# Antibody substitutions at the interface with a Lacal_2735 family protein

The target is a Lacal_2735 family protein from Allomuricauda.

Target sequence: MFNFLRNKPDCPPLCQLDQLYKHTISKLPINEKIAYCERLLESSRFQLSHSCPKKDLGHFKNLVLAAEAELQQLRSIR

Starting antibody Fv, numbered sequentially along each chain: VH: QVQLVQSGAELKKPGSSVKVSCKASGYTFTGPYINWVKQAPGQGLEWIGRINLNNGKTHYNQDFKDKATLTVDKSTNTAYMELSSLRSEDTAVYYCAREWAIRLDDWGQGTLVTVSS VL: DIQMTQSPSTLSASVGDRVTITCKASENINKYLSWYQQKPGKAPKLLIYGASLLQTGVPSRFSGSGSGTDFTLTISSLQPDDFATYYCGQVRSDPYTFGQGTKVEVK

In silico complex, binder last:
């Protein structure tokens, strides 16, 4: 069942996970969005590969998935 | 509790070199980037450069390219900055700072390097 | 290089005052602007990133605004712990550059 007041999100799923992307980066030119997502993905992957605290594992796994999806989308329309 | 721990203060003579270390304490990660920042006595902050702890790739402020050399020891997950041909104007506190997704969000305690004859 | 110019250089204030510090970039940095607090003998501490986003653990009396070249740090009601030097810094492009600092001191 669709919600008429929320037919499309204002921002991709990454916005639910990263405040800088939500409030700032998502509104910038595509090349800047790509550059930021690449840095975010690198940072999130680093965190997961270097003894990430258990309580934070889910968050960083979701960041990796969302940043990968956003990069795929951005690169397809550039 | 995140803390970057730097090596201790150094007293050096002109013409010598110094190597400052930077390692995470209380956390198990220090990256992916470590930035280095100079603060001369009574002065502001000056960016020296950064190094990627995974692959050792460096980015330098051109003003420091012939002064500073950034390296990483992956086996100890430790970043290093070496300052060469020390002069009196190299007297400063030197900070390392973690960069996470373009944020300098954790800073080491600083290392005072004093160059005097 | 992108030059960052802060004003004022020194600001005298009392507990409870609203404090405003400005930072101007020599070219457009979008919102790639951070604010840092530094107390004597201590490392800088990140307060604000992305011009307006609070770093975790920073009190809500700190706020930031601006985009492009003109940015503002505001302390809505100054507390004793807030007497310090404040720096803006841009992270849009290499070399990263900082303002010269604003010392907030007891009136």
């Amino acid at each position: 069942m669709f919600n008429f007041l929320r037919n499309k999100p204002d921002c991709p799923p990454l916005c639910q996970l990263d405040q800088l992307y939500k409030h700032t980066i998502s509104k910038l030119p595509i090349n800047e969005k790509i550059a930021y997502c690449e840095r975010l993905l690198e940072s999130s992957r680093f965190q997961l590969s270097h003894s990430c605290p258990k309580k934070d594992l889910g968050h960083f796994k979701n960041l990796v998935l969302a940043a990968e999806a956003e990069l795929q989308q951005l690169r397809s329309i550039r | 509790q995140v803390q970057l721990v730097q090596s201790g203060a150094e007293l050096k003579k002109p013409g010598s070199s110094v190597k400052v270390s930077c390692k995470a304490s209380g956390y198990t990660f220090t990256g992916p980037y470590i930035n280095w920042v100079k603060q001369a006595p009574g002065q502001g902050l000056e960016w020296i450069g950064r190094i990627n702890l995974n692959n050792g790739k460096t980015h330098y402020n051109q003003d420091f390219k012939d002064k500073a050399t950034l390296t990483v020891d992956k086996s100890t997950n430790t970043a290093y900055m070496e300052l060469s041909s020390l002069r009196s104007e190299d007297t400063a506190v030197y900070y390392c700072a973690r960069e996470w997704a373009i944020r300098l969000d954790d800073w080491g305690q600083g290392t005072l390097v004093t160059v005097s004859s | 290089d992108i030059q960052m110019t802060q004003s004022p250089s020194t600001l005298s204030a009392s507990v409870g005052d609203r404090v405003t510090i400005t930072c101007k970039a020599s070219e457009n940095i979008n919102k790639y602007l951070s604010w840092y607090q530094q107390k004597p003998g201590k490392a800088p501490k990140l307060l604000i990133y992305g011009a307006s986003l609070l770093q975790t653990g920073v009190p809500s009396r700190f706020s930031g605004s601006g985009s492009g070249t003109d940015f503002t740090l505001t302390i809505s009601s100054l507390q004793p712990d807030d007497f310090a030097t404040y720096y803006c810094g841009q992270v849009r492009s290499d070399p990263y550059t900082f303002g010269q600092g604003t010392k907030v001191e007891v009136k």

Every structure and binding outcome described here is a computational prediction, not a measurement.

## CDR-H1 and the surrounding loops

The first variant is H:F29Y/H:R50T (H: and L: mark the antibody's heavy and light chains; target residues have no prefix). H:F29 packs against F46 and Q47, while H:R50 lies near the like-charged R39. Predicted affinity is essentially unchanged, so the starting design remains the current lead. Tyrosine keeps the same packing partners and threonine makes no steady contact, suggesting that the neighbouring positive charges cost little.

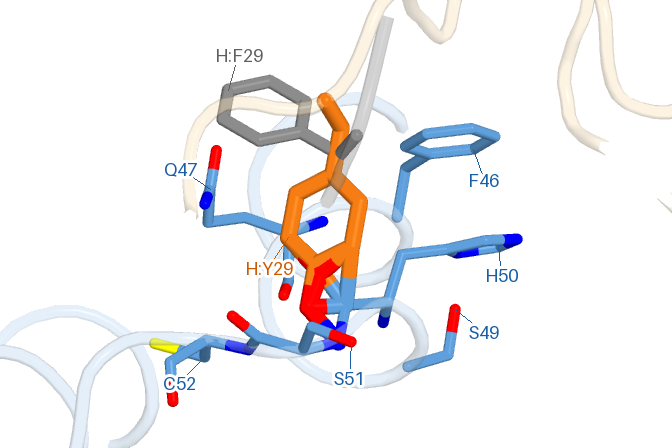
H:F29Y beside target F46, Q47 and S49 to C52, with the old side chain gray, the new one orange and target residues blue. The close-ups each come from a single predicted structure, whose polar contacts are dashed; the text follows the consensus of the predictions, so the two can differ.

In H:T28P/L:G50P, the threonine being replaced packs on S51 and hydrogen-bonds to its backbone, and the glycine only grazes L20 and T24. Predicted affinity decreases sharply, and no reliable binding mode emerges. Proline lacks a hydroxyl and restricts the backbone, but the pair does not show which loop is affected.

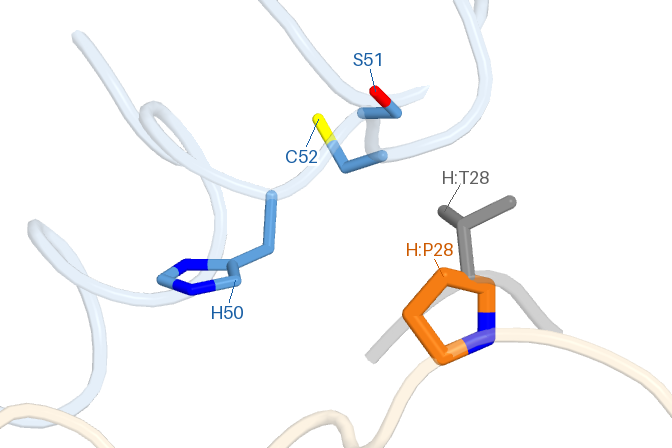
H:T28P with target H50, S51 and C52.

H:P32M/H:E99W replaces a proline resting against E42, S43 and F46, and a glutamate that forms a salt bridge with R39. This variant is expected to be a much weaker binder. Its position on the target is uncertain; either larger side chain might crowd this helical surface.

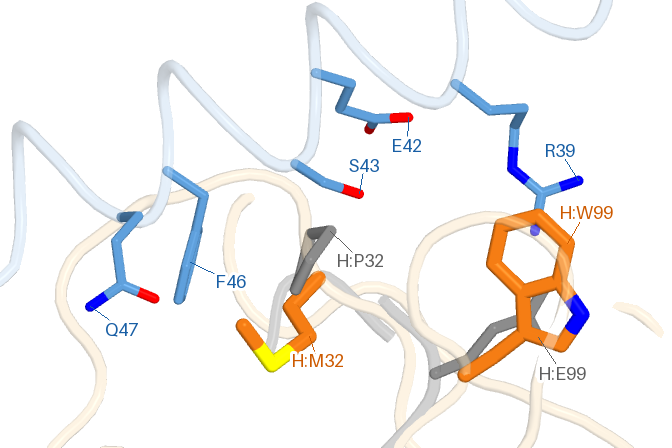
H:P32M/H:E99W laid onto the earlier design's pose, near target R39, E42, S43, F46 and Q47.

H:G31Y/L:Y49F alters a glycine that brushes F46 and a framework tyrosine packed against L20. The pair is predicted to impair binding severely, leaving no dependable model of the complex. A ring may not fit where glycine was, although the lost hydroxyl of L:Y49 could also matter.

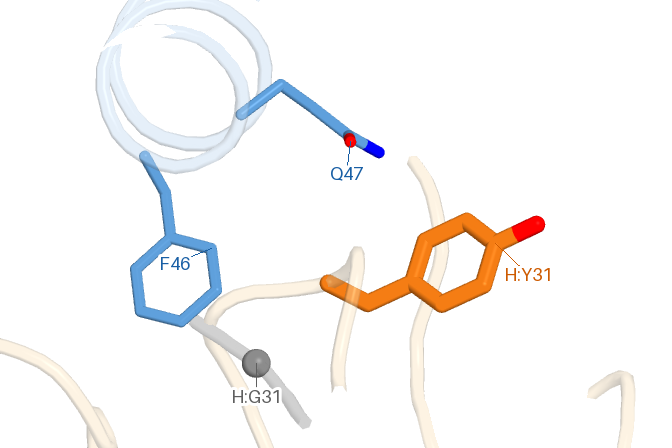
H:G31Y with target F46 and Q47.

## CDR-L1 and the contacts around Y36 to F46

L:K31R exchanges a lysine that packs on T24 for another positive residue. Predicted affinity increases, and this variant becomes the current lead. The arginine still packs on T24, so its own contacts do not explain the gain. Elsewhere, H:R103 acquires a hydrogen bond to Y36 and H:I102 loses contact with R39, which may reflect a small shift of the interface.

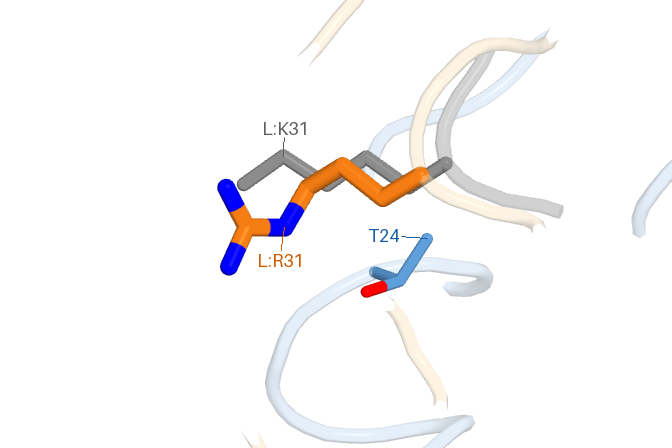
L:K31R with target T24.

H:G31A/H:A101P changes the glycine beside F46 and a CDR-H3 alanine that packs on Y36 and L40 and makes a backbone hydrogen bond to S43. Expected binding stays about level, and neither substitution is kept. H:A31 only skims S43 and F46, while H:P101 packs on Y36, R39 and S43 and makes a backbone hydrogen bond to Y36. Gains and losses appear to cancel: H:F29 reaches F60, for example, but H:W100 leaves L63 and H:R103 loses a salt bridge to D18.

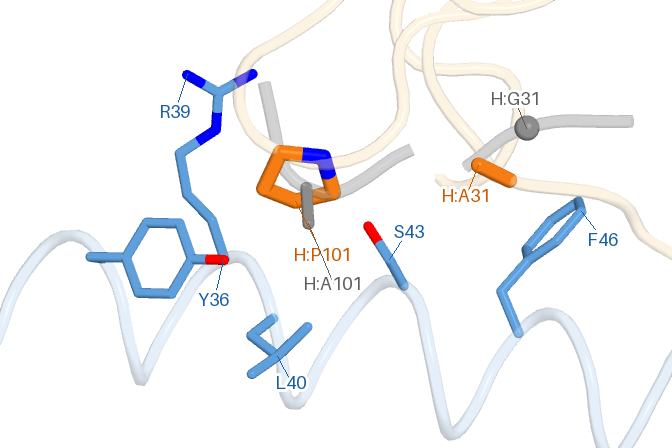
H:G31A/H:A101P with target Y36, R39, L40, S43 and F46.

H:Y33E replaces a tyrosine that lies against R39 and E42 and hydrogen-bonds to the latter. Predicted affinity falls steeply, and the antibody cannot be placed with confidence. Although glutamate could pair with R39, repulsion from E42 is a plausible cause of the loss.

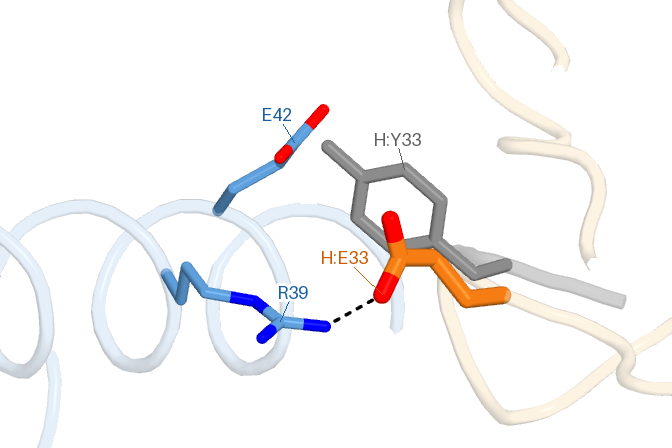
H:Y33E with target R39 and E42.

In H:P32R/L:Y49F, the original proline contacts E42, S43 and F46, and the tyrosine now only lightly touches Q19 and L20. A far weaker binder is expected, with no trustworthy pose. Both replacements of H:P32 have accompanied large losses, suggesting that its compact ring suits the site. However, L:Y49F also appears in both of its pairings with a large loss, so the cause remains unresolved.

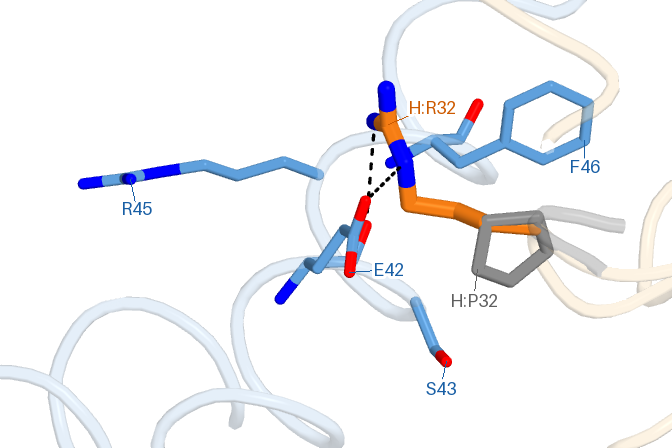
H:P32R with target E42, S43, R45 and F46.

## The light-chain patch and CDR-H3

L:N30T/L:Y32N/L:L53V changes three contact residues. L:N30 and L:Y32 hydrogen-bond to E32, L:Y32 also packs on I25 and L28, and L:L53 rests on Q19, L20 and H23. Together they are predicted to impair binding greatly. No clear pose remains, but shortening the tyrosine and leucine plausibly strips away nonpolar packing.

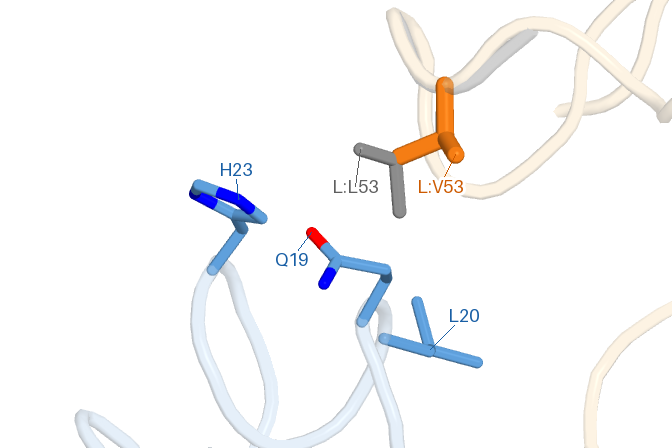
L:L53V laid onto the earlier design's pose, near target Q19, L20 and H23.

H:R103K replaces the arginine that forms a salt bridge with D18 and a hydrogen bond with Y36. Predicted affinity decreases greatly, and the binding mode becomes uncertain. Lysine preserves the charge, so arginine's reach or its broad hydrogen-bonding group probably matters. The salt bridge alone is an unlikely explanation, since H:G31A/H:A101P lost it without a net penalty.

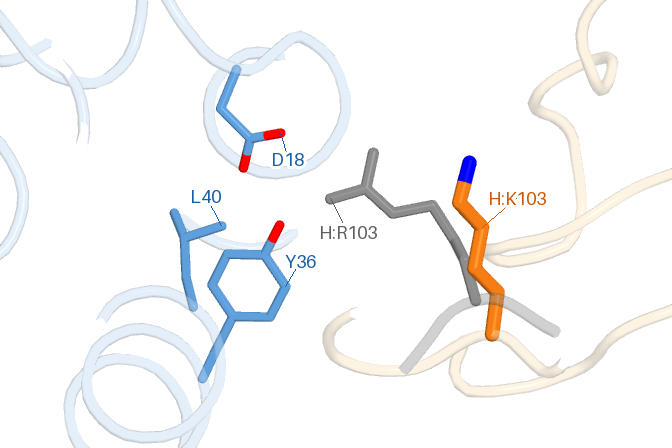
H:R103K with target D18, Y36 and L40.

H:A101P/L:R31K/L:Y32L replaces the alanine against Y36, L40 and S43, restores lysine beside T24, and removes the tyrosine contacting I25, L28 and E32. The combination is expected to be a stronger binder and becomes the current lead. H:P101 again packs on Y36, R39 and S43, with a backbone hydrogen bond to Y36. L:K31 and L:L32 both contact T24, and L:Y49 packs on L20 again. Better nonpolar fit may outweigh the lost polar contacts, including the D18 salt bridge, but no one substitution can be credited. The earlier advantage of L:R31 may depend on its surroundings.

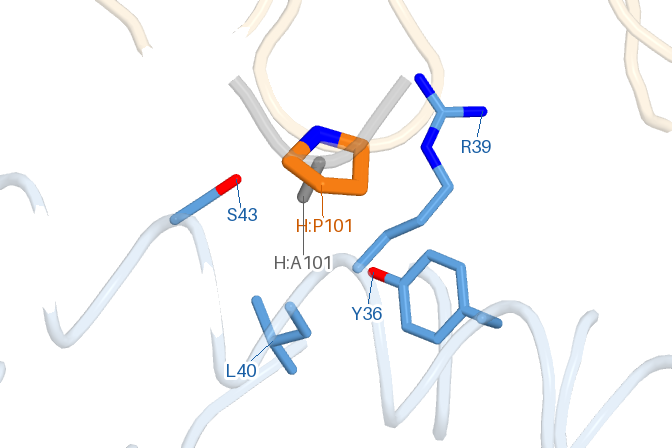
H:A101P with target Y36, R39, L40 and S43.

H:G31S/L:N30A changes the glycine near F46 and an asparagine that now packs on L28. The pair is predicted to improve binding, and both substitutions are carried forward. H:S31 hydrogen-bonds to S43, L:A30 keeps only faint contact with L28, and L:L32 gains packing on I25. Serine may be small enough to fit while adding a polar contact, or the shorter alanine may let the light-chain loop settle.

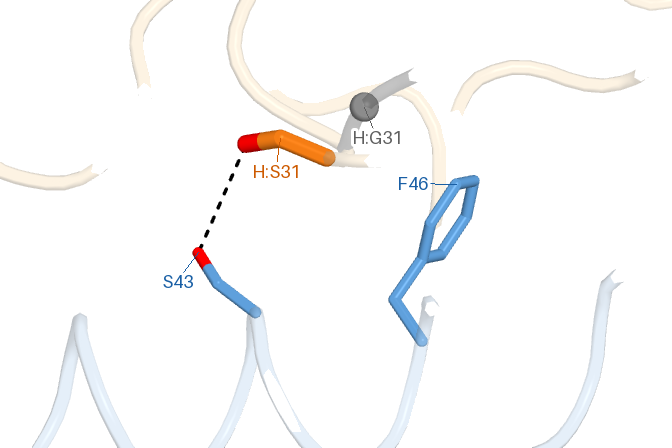
H:G31S with target S43 and F46.

H:W100S/L:L32E/L:Y96N removes a tryptophan packed on L40, S43 and F60, a leucine against T24 and I25, and a tyrosine that barely reaches R39. Predicted affinity drops drastically, with no convincing pose. Losing the large ring and placing a charge beside I25 could each disrupt hydrophobic contact, though their effects cannot be separated.

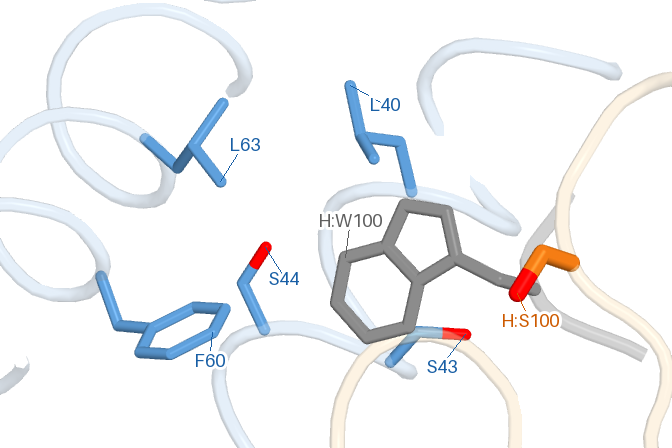
H:W100S laid onto the earlier design's pose, near target L40, S43, S44, F60 and L63.

## The S51 loop and the neighbourhood of R39

In H:T28G/H:E99S, the outgoing threonine by now only grazes H50 and S51, while the glutamate still forms its salt bridge with R39. Predicted affinity increases, making this the current lead. The backbone of H:G28 hydrogen-bonds to Q47 and S51, and H:S99 scarcely contacts R39. H:I102 gains packing on L20 and R39, and L:L32 on L20, although the H:S31 bond to S43 and the H:P101 bond to Y36 disappear. Smaller residues may allow a closer fit, consistent with the losses in variants carrying H:P28 or H:W99.

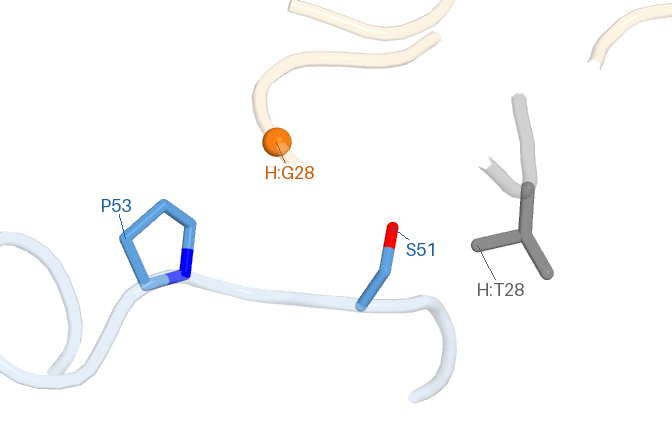
H:T28G near target S51 and P53, with the old binder laid onto the new pose.

H:Y33T/L:G50P replaces the tyrosine that packs on R39 and hydrogen-bonds to E42, and a glycine whose backbone now hydrogen-bonds to H23. Predicted affinity hardly changes, and the current lead stands. H:T33 only brushes R39, but L:P50 packs on L20 and L:Y96 gains a hydrogen bond to R39, perhaps compensating. The tolerance of threonine suggests that charge was the problem with H:Y33E. Likewise, H:T28P now looks the likelier cause of the earlier double-proline loss, although the background has changed.

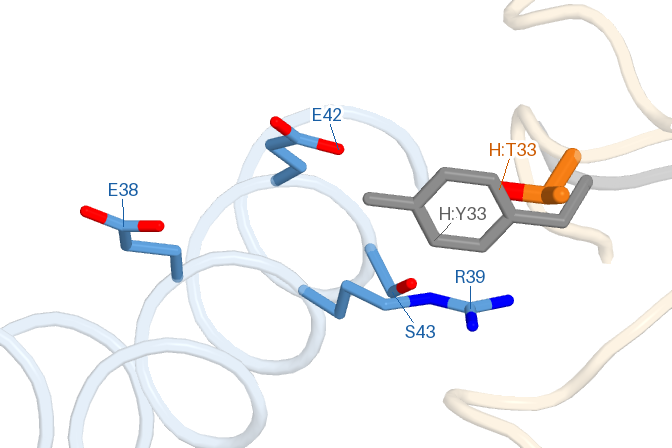
H:Y33T with target E38, R39, E42 and S43.

## What the target asks of a binder

The best design overall carries H:T28G/H:G31S/H:E99S/H:A101P/L:N30A/L:Y32L. It has a confidently modelled interface and is expected to be a much stronger binder than the starting antibody.

Final sequence: VH: QVQLVQSGAELKKPGSSVKVSCKASGYGFTSPYINWVKQAPGQGLEWIGRINLNNGKTHYNQDFKDKATLTVDKSTNTAYMELSSLRSEDTAVYYCARSWPIRLDDWGQGTLVTVSS VL: DIQMTQSPSTLSASVGDRVTITCKASENIAKLLSWYQQKPGKAPKLLIYGASLLQTGVPSRFSGSGSGTDFTLTISSLQPDDFATYYCGQVRSDPYTFGQGTKVEVK

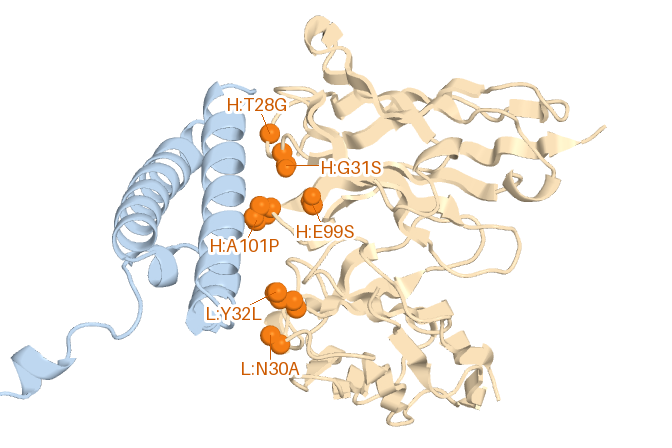
The final complex, with the target pale blue, the binder pale orange and side chains that differ from the start as orange spheres.

The predictions favor nonpolar packing through CDR-H3: a large aromatic at H:100 against L40 and F60, with compact H:P101 and aliphatic H:I102 against Y36 and R39. In the light chain, L:L32, L:Y49 and L:L53 cover the patch from Q19 to I25, and L:R92 pairs with E32. In CDR-H1, H:F29 reaches F60 and H:P32 fits against S43 and F46.

Small residues are favored at H:28, whose backbone meets Q47 and S51, and at H:31, H:99 and L:30. The salt bridge to R39 appears dispensable. Arginine is preferred over lysine at H:103, and a neutral side chain over glutamate at H:33, beside E42.

The clearest substitutions to avoid are H:Y33E and H:R103K, each predicted to be very damaging alone. Evidence from combinations also argues, less firmly, against proline at H:28, bulky residues at H:31, H:32 or H:99, a small one at H:100, asparagine or glutamate at L:32, and phenylalanine at L:49.